Researcher: The target is HgiCI, a type II restriction enzyme from Herpetosiphon aurantiacus. The site combines helices, strands and nearby loops, and the binder is a nanobody of 126 residues.

Target sequence: MNYQRSFEDLEFNAIKWWPQELSATVAEASVLPILISSQDLFISILKLSGTHPEQIFDVINAAQISANLFLKHLVVLADYGGEMIKRLGKEFQEIFPRMDSTLEYYMNYTFKGEQYTYIFKKLPIKGLDNSKLAIDGKAIIEIKPLSDLYRDMIMILLYGSTTEQFNLAGLEKCEIGTILGKNEIIYTYITQKYLYVSRITNGANTNSLGQIAQTYVCDILSKYLPNDYSVTRNGKILLSDLNSQDSTKTSFDILVEFADKKVGIEVSFQVTTNSTIERKAGQARDRQNRMHAHYYWIAYVIDGAGNFERSGAVRAICRYSDCTVAYSESEIAVLAAFIQEKFNA

Starting nanobody: QVQLVESGGALVQPGGSLRLSCAASGFTFSSYWMRWYRQAPGKEREWVAAIGSSGTTFTYEDSVKGRFTISRDDARNTVYLQMNSLKPEDTAVYYCAAERWTMKFDSGEVTYYDHWGQGTQVTVSS

Predicted complex (target, then binder):
Amino acid sequence: MNYQRSFEDLEFNAIKWWPQELSATVAEASVLPILISSQDLFISILKLSGTHPEQIFDVINAAQISANLFLKHLVVLADYGGEMIKRLGKEFQEIFPRMDSTLEYYMNYTFKGEQYTYIFKKLPIKGLDNSKLAIDGKAIIEIKPLSDLYRDMIMILLYGSTTEQFNLAGLEKCEIGTILGKNEIIYTYITQKYLYVSRITNGANTNSLGQIAQTYVCDILSKYLPNDYSVTRNGKILLSDLNSQDSTKTSFDILVEFADKKVGIEVSFQVTTNSTIERKAGQARDRQNRMHAHYYWIAYVIDGAGNFERSGAVRAICRYSDCTVAYSESEIAVLAAFIQEKFNA
Amino acid sequence: QVQLVESGGALVQPGGSLRLSCAASGFTFSSYWMRWYRQAPGKEREWVAAIGSSGTTFTYEDSVKGRFTISRDDARNTVYLQMNSLKPEDTAVYYCAAERWTMKFDSGEVTYYDHWGQGTQVTVSS
């Protein structure tokens, strides 16, 4: 069985998204499952909304998606988090000009090279935040109609980056309107902006998404490995006889042990890009050498759309890994086969 | 049946002002984007201004920005074009148009509707 994977083979077998088998557990910890289950609907709305700047509202109504859920998708995609929403509300009157005749605020924006003016119907309001928009926690499942407030917020998140005031209150992030109706670009844009950019803030009670991912991998490994193998999260090994006088143990995300045999496993699932995968890649050669000096092995479980955008890092991991797999159950079964082969050889 | 009837076209001196009206009937006015077009003798019809179905979004062709104002009154099913600082180059037949998209989300099928008025003559001459 081939445990040495190329970047291309690993990516081909990647799920890139949160495993469906964990949807209930993640739902208790975050809004992520409802975002995943409605993502195709969200993408379809963007694809069908390219004819004129307010067409998206007709498409939202036709799709029968709740306004708060649609807004949450925009907030995540733009990385326009709750602190930016509060700031937008606090600074609204300083950002947007007011019509002399009606005292209504407005936004000049651009759609397909043409300049438009949008008149706000509800904003500004006092205390604008995620709670008033029903986009966090259990409130996300409430069905909110497309009110004037939601229309105002959606217009800002779509077109805010095209205003003269784009430097204020994070409006430069509000660029989704530029990709409406552009099917090929929408998929690339979502991948580049890493769906669910930044952390899922409401889903990490005492556990991070990283810990949930580690538990998932452990559970599948335990399903395929003999019961007398030890599968431990955040396992530690003493490797002190190499280059260090330090008695500190070396940590692994998952440690599998049987008798004197060990496999250290590093786990990374990132829907957004960050430097974590590059740090693991920079350490990969040294960590493999240290494990091999003790007749141990090292393996990696790598998935998530954000990680695959860092192809150099992932290639380095594949080179200096004894086994590299993605997150699907069939992929983790390959890791289990590797461990059994090494332990029974 | 569907009708768009423009009115208010007249002869006016350069620098003058004129207000065009377009009365709509036979369709759900509030569901349509409203537009003004114009056609000068010997020229192709050109776009002038547009206002969204909710009345919250509008845009203008560059040569009329700052001089023309589009507005709508959904209670009267009427769209207006206020024209100030008129120039001889503004001489044209002005047409009102209504447009709407409908779509079937499951199939992605989009249907476009438009309706046009008969036009009203605006002449700017000294």

How do the two meet?

Modeller: Every structure and binding effect here is a computed prediction, with nothing measured. Numbering runs sequentially along each chain, without an antibody scheme. The nanobody's CDR2 lies along target strand residues Q115 to I119 and hydrogen bonds to target E54. CDR1 rests against target H52, P53 and Y116, while CDR3 covers target T51, H52 and a helical patch around L48 and V59.

Researcher: What does M103N, in the nanobody's CDR3, do in the first round?

Modeller: Predicted binding is essentially unchanged. Methionine lies against target L48 and V59. Asparagine keeps V59, loses L48 and adds a hydrogen bond to target Q55, so the polar gain may offset the hydrophobic loss. The starting nanobody remains the best design so far.

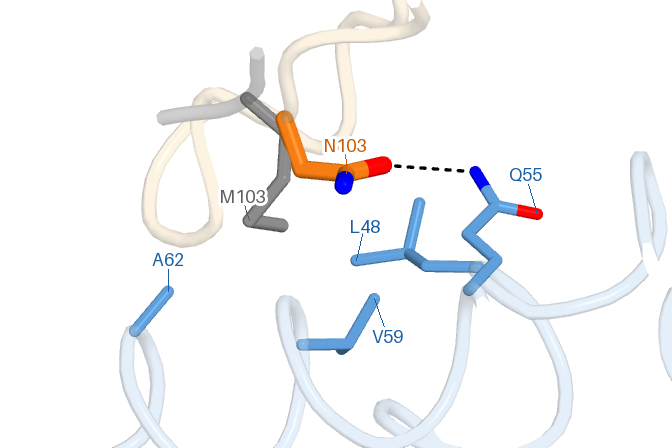
M103N is shown with the old side chain in gray, the new one in orange, and target L48, Q55, V59 and A62 in blue. Only one of the repeated predictions is pictured each time, with dashes for its possible hydrogen bonds; a bond that most other predictions lack is treated as absent in the text.

Researcher: What about W33T, in CDR1?

Modeller: That variant is predicted to bind far worse and is set aside. Tryptophan spreads its broad ring against target H52, P53 and Y116, a surface that small threonine probably cannot cover. The variant has no reliable placement on the target, so its new contacts cannot be interpreted.

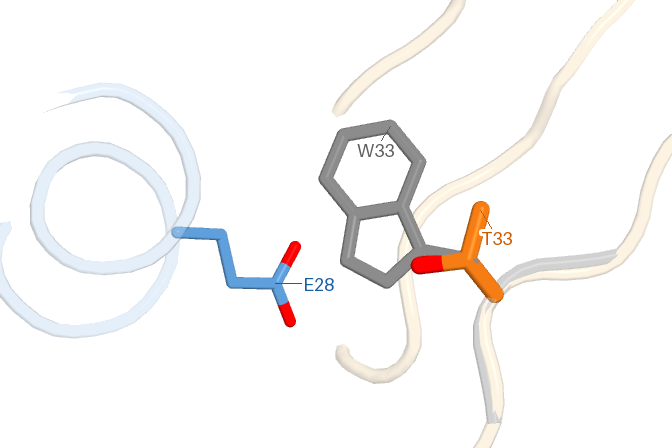
W33T is shown near target E28, with the old binder overlaid on the new pose.

Researcher: How does M103F fare in CDR3?

Modeller: Predicted affinity rises sharply. Phenylalanine keeps methionine's contacts with target L48 and V59 and also reaches D58 and A62. A flat, rigid ring seems to cover this largely hydrophobic helical patch more fully than a flexible chain does. This becomes the best design so far.

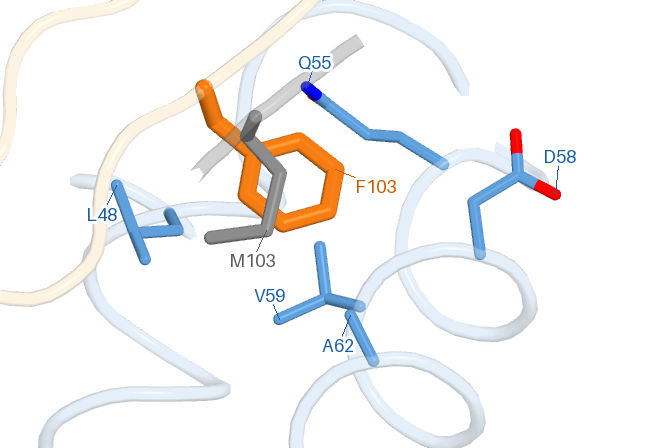
M103F is shown with target L48, Q55, D58, V59 and A62.

Researcher: With F103 in place, what comes of W33F, T59I and F105W, one in each CDR?

Modeller: The combination underperforms badly in silico and is dropped. Binder W33 hydrogen bonds to target H52 in the best design so far, and binder T59 to the backbone of target Q115. Neither replacement side chain can make such a bond. Tryptophan at 105 may also crowd the space that phenylalanine occupies among target S44, L48, V59, A62 and A63. With no dependable pose, and the substitutions made together, none can be singled out.

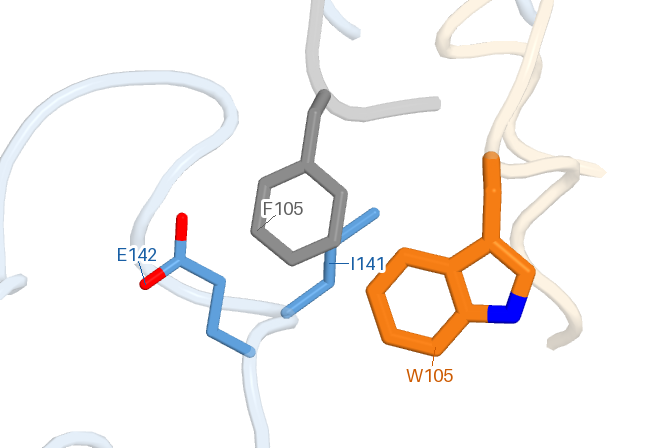
F105W is shown near target I141 and E142, with the old binder overlaid on the new pose.

Researcher: And T57K in CDR2 together with W101Y in CDR3?

Modeller: Predicted binding is greatly reduced, so neither is kept. Binder T57 hydrogen bonds to target E54 and sits against Y116, while binder W101 covers target T51 and H52. Lysine could complement the glutamate's charge but may be too long here, and tyrosine offers less ring surface than tryptophan. The new arrangement is too uncertain to check either idea.

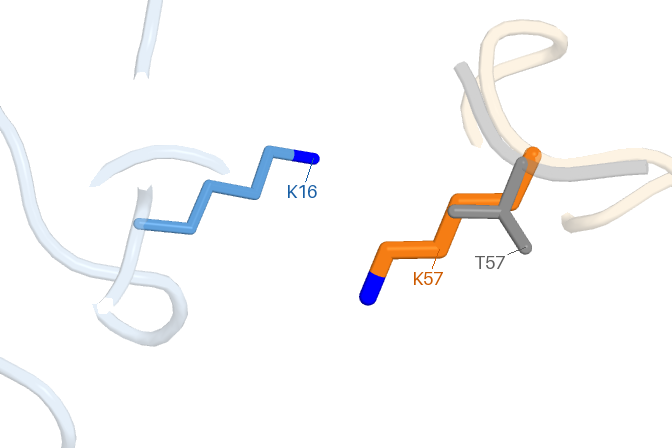
T57K is shown near target K16, with the old binder superimposed on the new pose.

Researcher: What happens with T56R, T57A and F58W, all in CDR2?

Modeller: Predicted affinity falls steeply, and the best design so far stands. Both binder threonines hydrogen bond to target E54, while the backbones of binder 56 and 58 pair with target I119 and T117. No trustworthy pose emerges for the variant. Removing both hydroxyls and adding bulk may unsettle this strand pairing, though the round does not separate the substitutions.

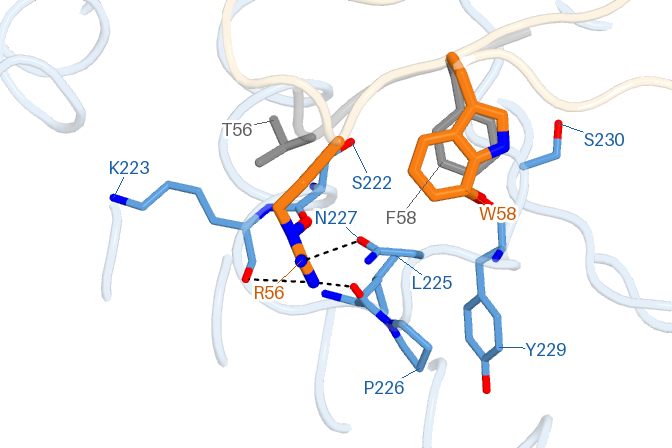
T56R and F58W are shown near target S222, K223, P226 and Y229, with the old binder overlaid on the new pose.

Researcher: Back in CDR3, what does F103E do?

Modeller: It is predicted to bind much worse, so phenylalanine stays. The ring contacts target L48, D58, V59 and A62, whereas the glutamate variant cannot be placed with confidence. A likely reason is that a negative charge is costly to bury against hydrophobic residues, especially beside the acidic D58.

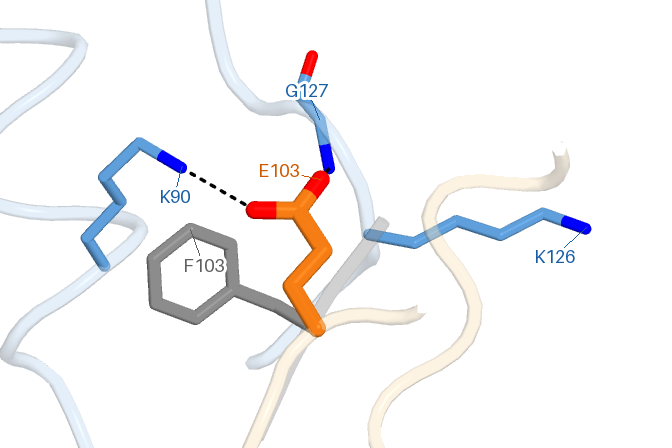
F103E is shown near target K90, K126 and G127, with the old binder superimposed on the new pose.

Researcher: How about T57S and F58W in CDR2, with F105L in CDR3?

Modeller: Predicted binding is improved, and all three are carried forward. Serine keeps the hydrogen bond to target E54, adds another to it through the backbone and bonds to target Y109, while giving up contact with Y116. Binder W58 preserves the backbone pairing with target T117 and lies against T117 and I119, as phenylalanine does. Leucine holds target L48, A62 and A63 but loses S44 and V59. Binder T56 also gains packing against target I119. The richer hydrogen bonding may explain the gain, but the credit belongs to the set.

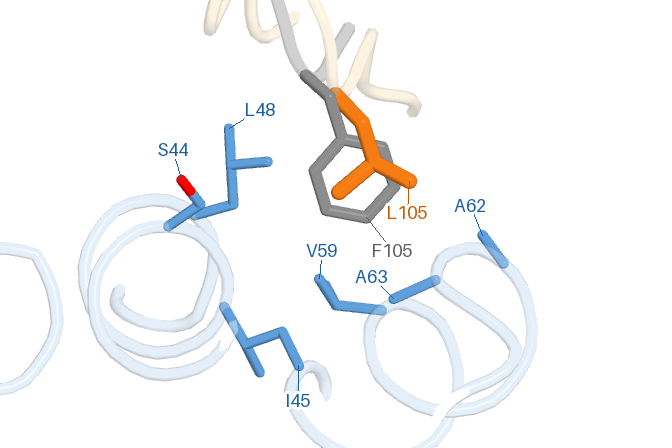
F105L is shown with target S44, I45, L48, V59, A62 and A63.

Researcher: On that design, what is the effect of F103V?

Modeller: It underperforms in silico and is not kept. Valine still touches target L48 and V59 but falls short of D58 and A62. Elsewhere, binder W33 loses its hydrogen bond to target H52, and binder L105 leaves target L48. New contacts appear, with binder W33 against target E54 and hydrogen bonds from binder R35 and S54 to target H52 and R151 respectively, but they apparently do not compensate. Position 103 seems to benefit from reach as well as hydrophobicity.

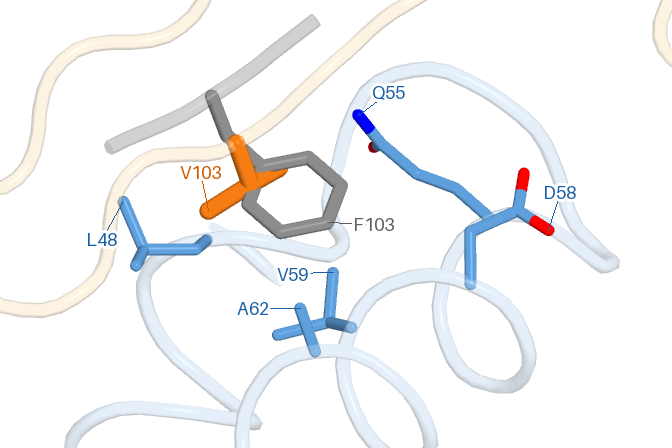
F103V is shown with target L48, Q55, D58, V59 and A62.

Researcher: What follows from W33M, S57T and L105F, across the three CDRs?

Modeller: Predicted affinity falls a long way, and the set is discarded. Binder S57, bonded to target E54 and Y109, and binder L105, on the helical patch, both revert to residues that earlier designs accommodate. Suspicion therefore rests on methionine, which lacks tryptophan's ring and its hydrogen bond donor for target H52. That remains an inference, since the substitutions come together and the resulting pose is unreliable.

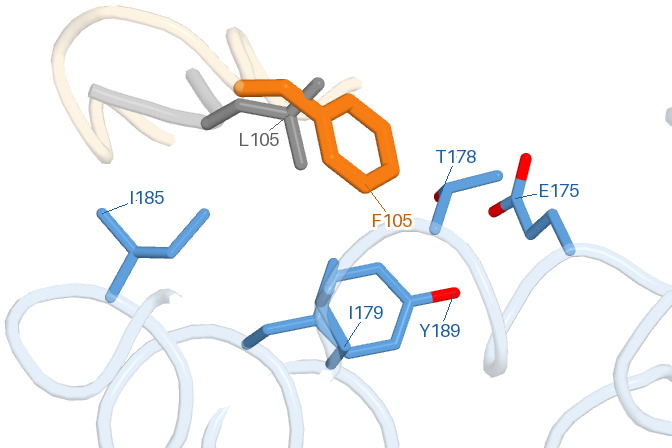
L105F is shown near target E175, T178, I179, I185 and Y189, with the old binder overlaid on the new pose.

Researcher: And G52A in CDR2 with V110I in CDR3?

Modeller: The pair outperforms the best design so far in silico and takes its place. Binder G52 has no consistent target contact, and alanine just grazes target E54. Binder V110 only brushes target L48 and T51, whereas the longer isoleucine settles against both, although binder L105 loses its contact with L48. Each substitution adds a single carbon, plausibly filling spare room, but their separate contributions are unknown.

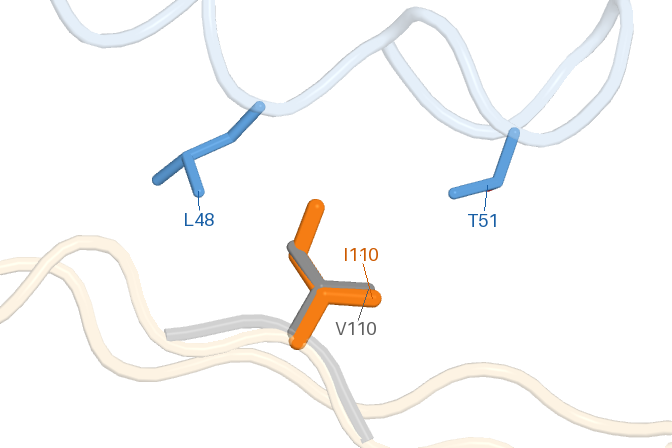
V110I is shown with target L48 and T51.

Researcher: What does T56V do in CDR2?

Modeller: Predicted binding is reduced, so threonine stays. Valine has nearly the same shape, and it retains the backbone pairing with target I119 and the contacts with Y118 and K121. It loses the hydrogen bond to target E54 and the packing against I119, and binder S57 loses its backbone bond to E54. This suggests that the hydroxyl helps organize the network around that glutamate.

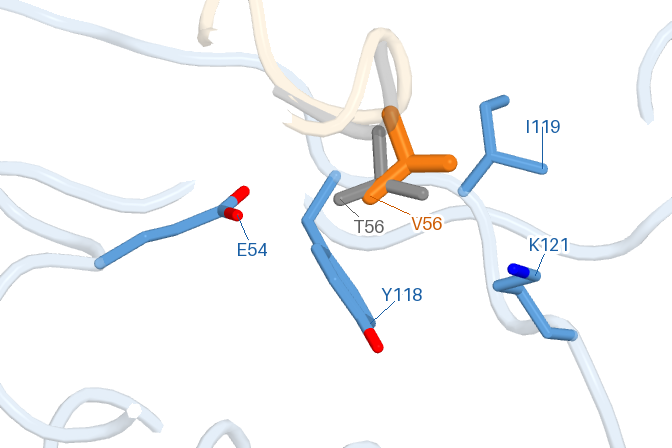
T56V is shown with target E54, Y118, I119 and K121.

Researcher: How does a round with W33H, T59I and L105V, one per CDR, turn out?

Modeller: The variant is predicted to bind far worse, and none of it is retained. Histidine offers less surface than tryptophan to target H52, P53 and Y116. Isoleucine lacks the hydroxyl that bonds to the backbone of target Q115, and valine may not reach target A62 and A63 as leucine does. Any of these could matter, and there is no credible pose to distinguish them.

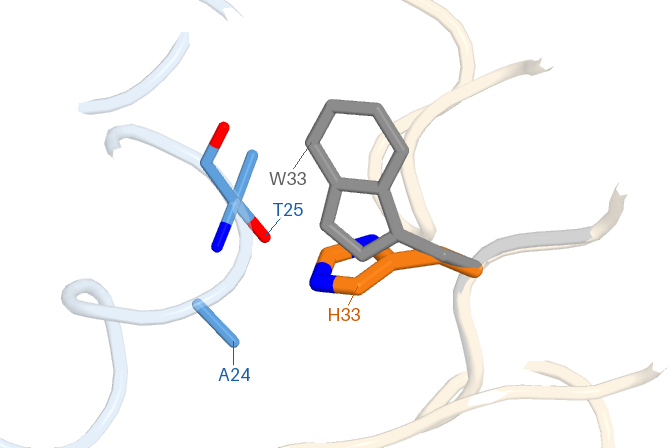
W33H is shown near target A24 and T25, with the old binder superimposed on the new pose.

Researcher: What about W58Q in CDR2 with F103K in CDR3?

Modeller: This pair underperforms heavily in silico and is left behind. Binder W58 lies over target T117 and I119, and binder F103 over target L48, D58, V59 and A62. Flexible polar side chains probably sacrifice packing at both patches, even if lysine could pair with D58. Where the new residues would sit is unresolved.

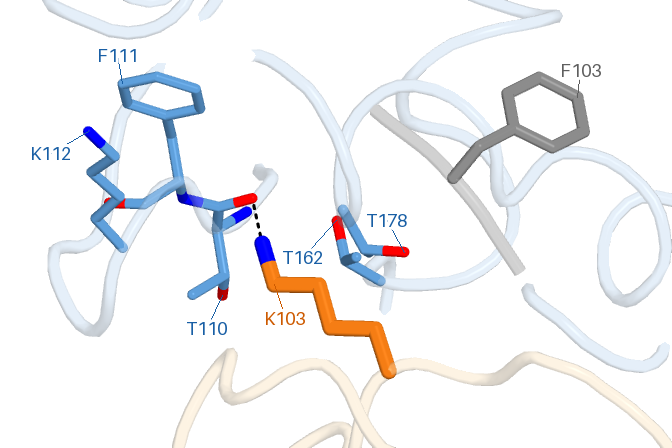
F103K is shown near target T110, F111, K112, T162 and T178, with the old binder overlaid on the new pose.

Researcher: Which design is best overall?

Modeller: The one carrying G52A, T57S, F58W, M103F, F105L and V110I. It is predicted to bind far better than the start, with a confidently modelled interface.

Final nanobody: QVQLVESGGALVQPGGSLRLSCAASGFTFSSYWMRWYRQAPGKEREWVAAIASSGTSWTYEDSVKGRFTISRDDARNTVYLQMNSLKPEDTAVYYCAAERWTFKLDSGEITYYDHWGQGTQVTVSS

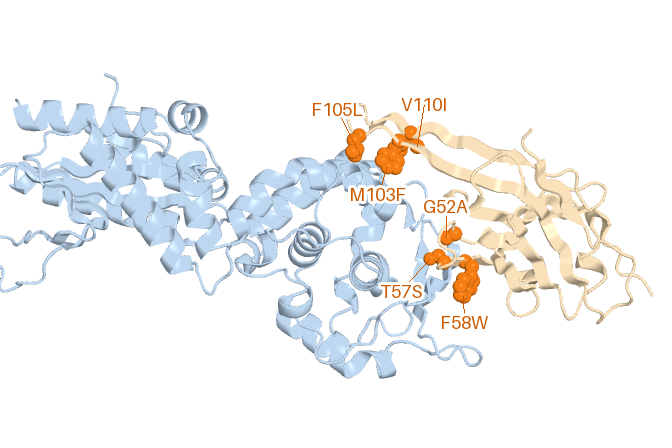
The whole final complex is shown with the target in pale blue, the binder in pale orange, and side chains that differ from the start as orange spheres.

Researcher: So what does this target want from a binder?

Modeller: On the helical patch, the predictions favor phenylalanine at binder 103, accompanied by hydrophobic L105 and I110. Around target H52 they favor binder W33, since every variant replacing it fares far worse. Binder W101 lies there too, though it is never changed alone.

Along the target strand, they favor a CDR2 that pairs backbone to backbone, with an aromatic residue at 58. Small hydroxyl side chains at binder 54, 56 and 57 bond to target E54, and binder T59 bonds to the backbone of target Q115.

The predictions argue against shrinking binder W33, removing the hydroxyl at 56, or putting valine or glutamate at 103. Long, positively charged side chains at 56, 57 and 103 also look unfavorable, although that evidence comes only from combined substitutions.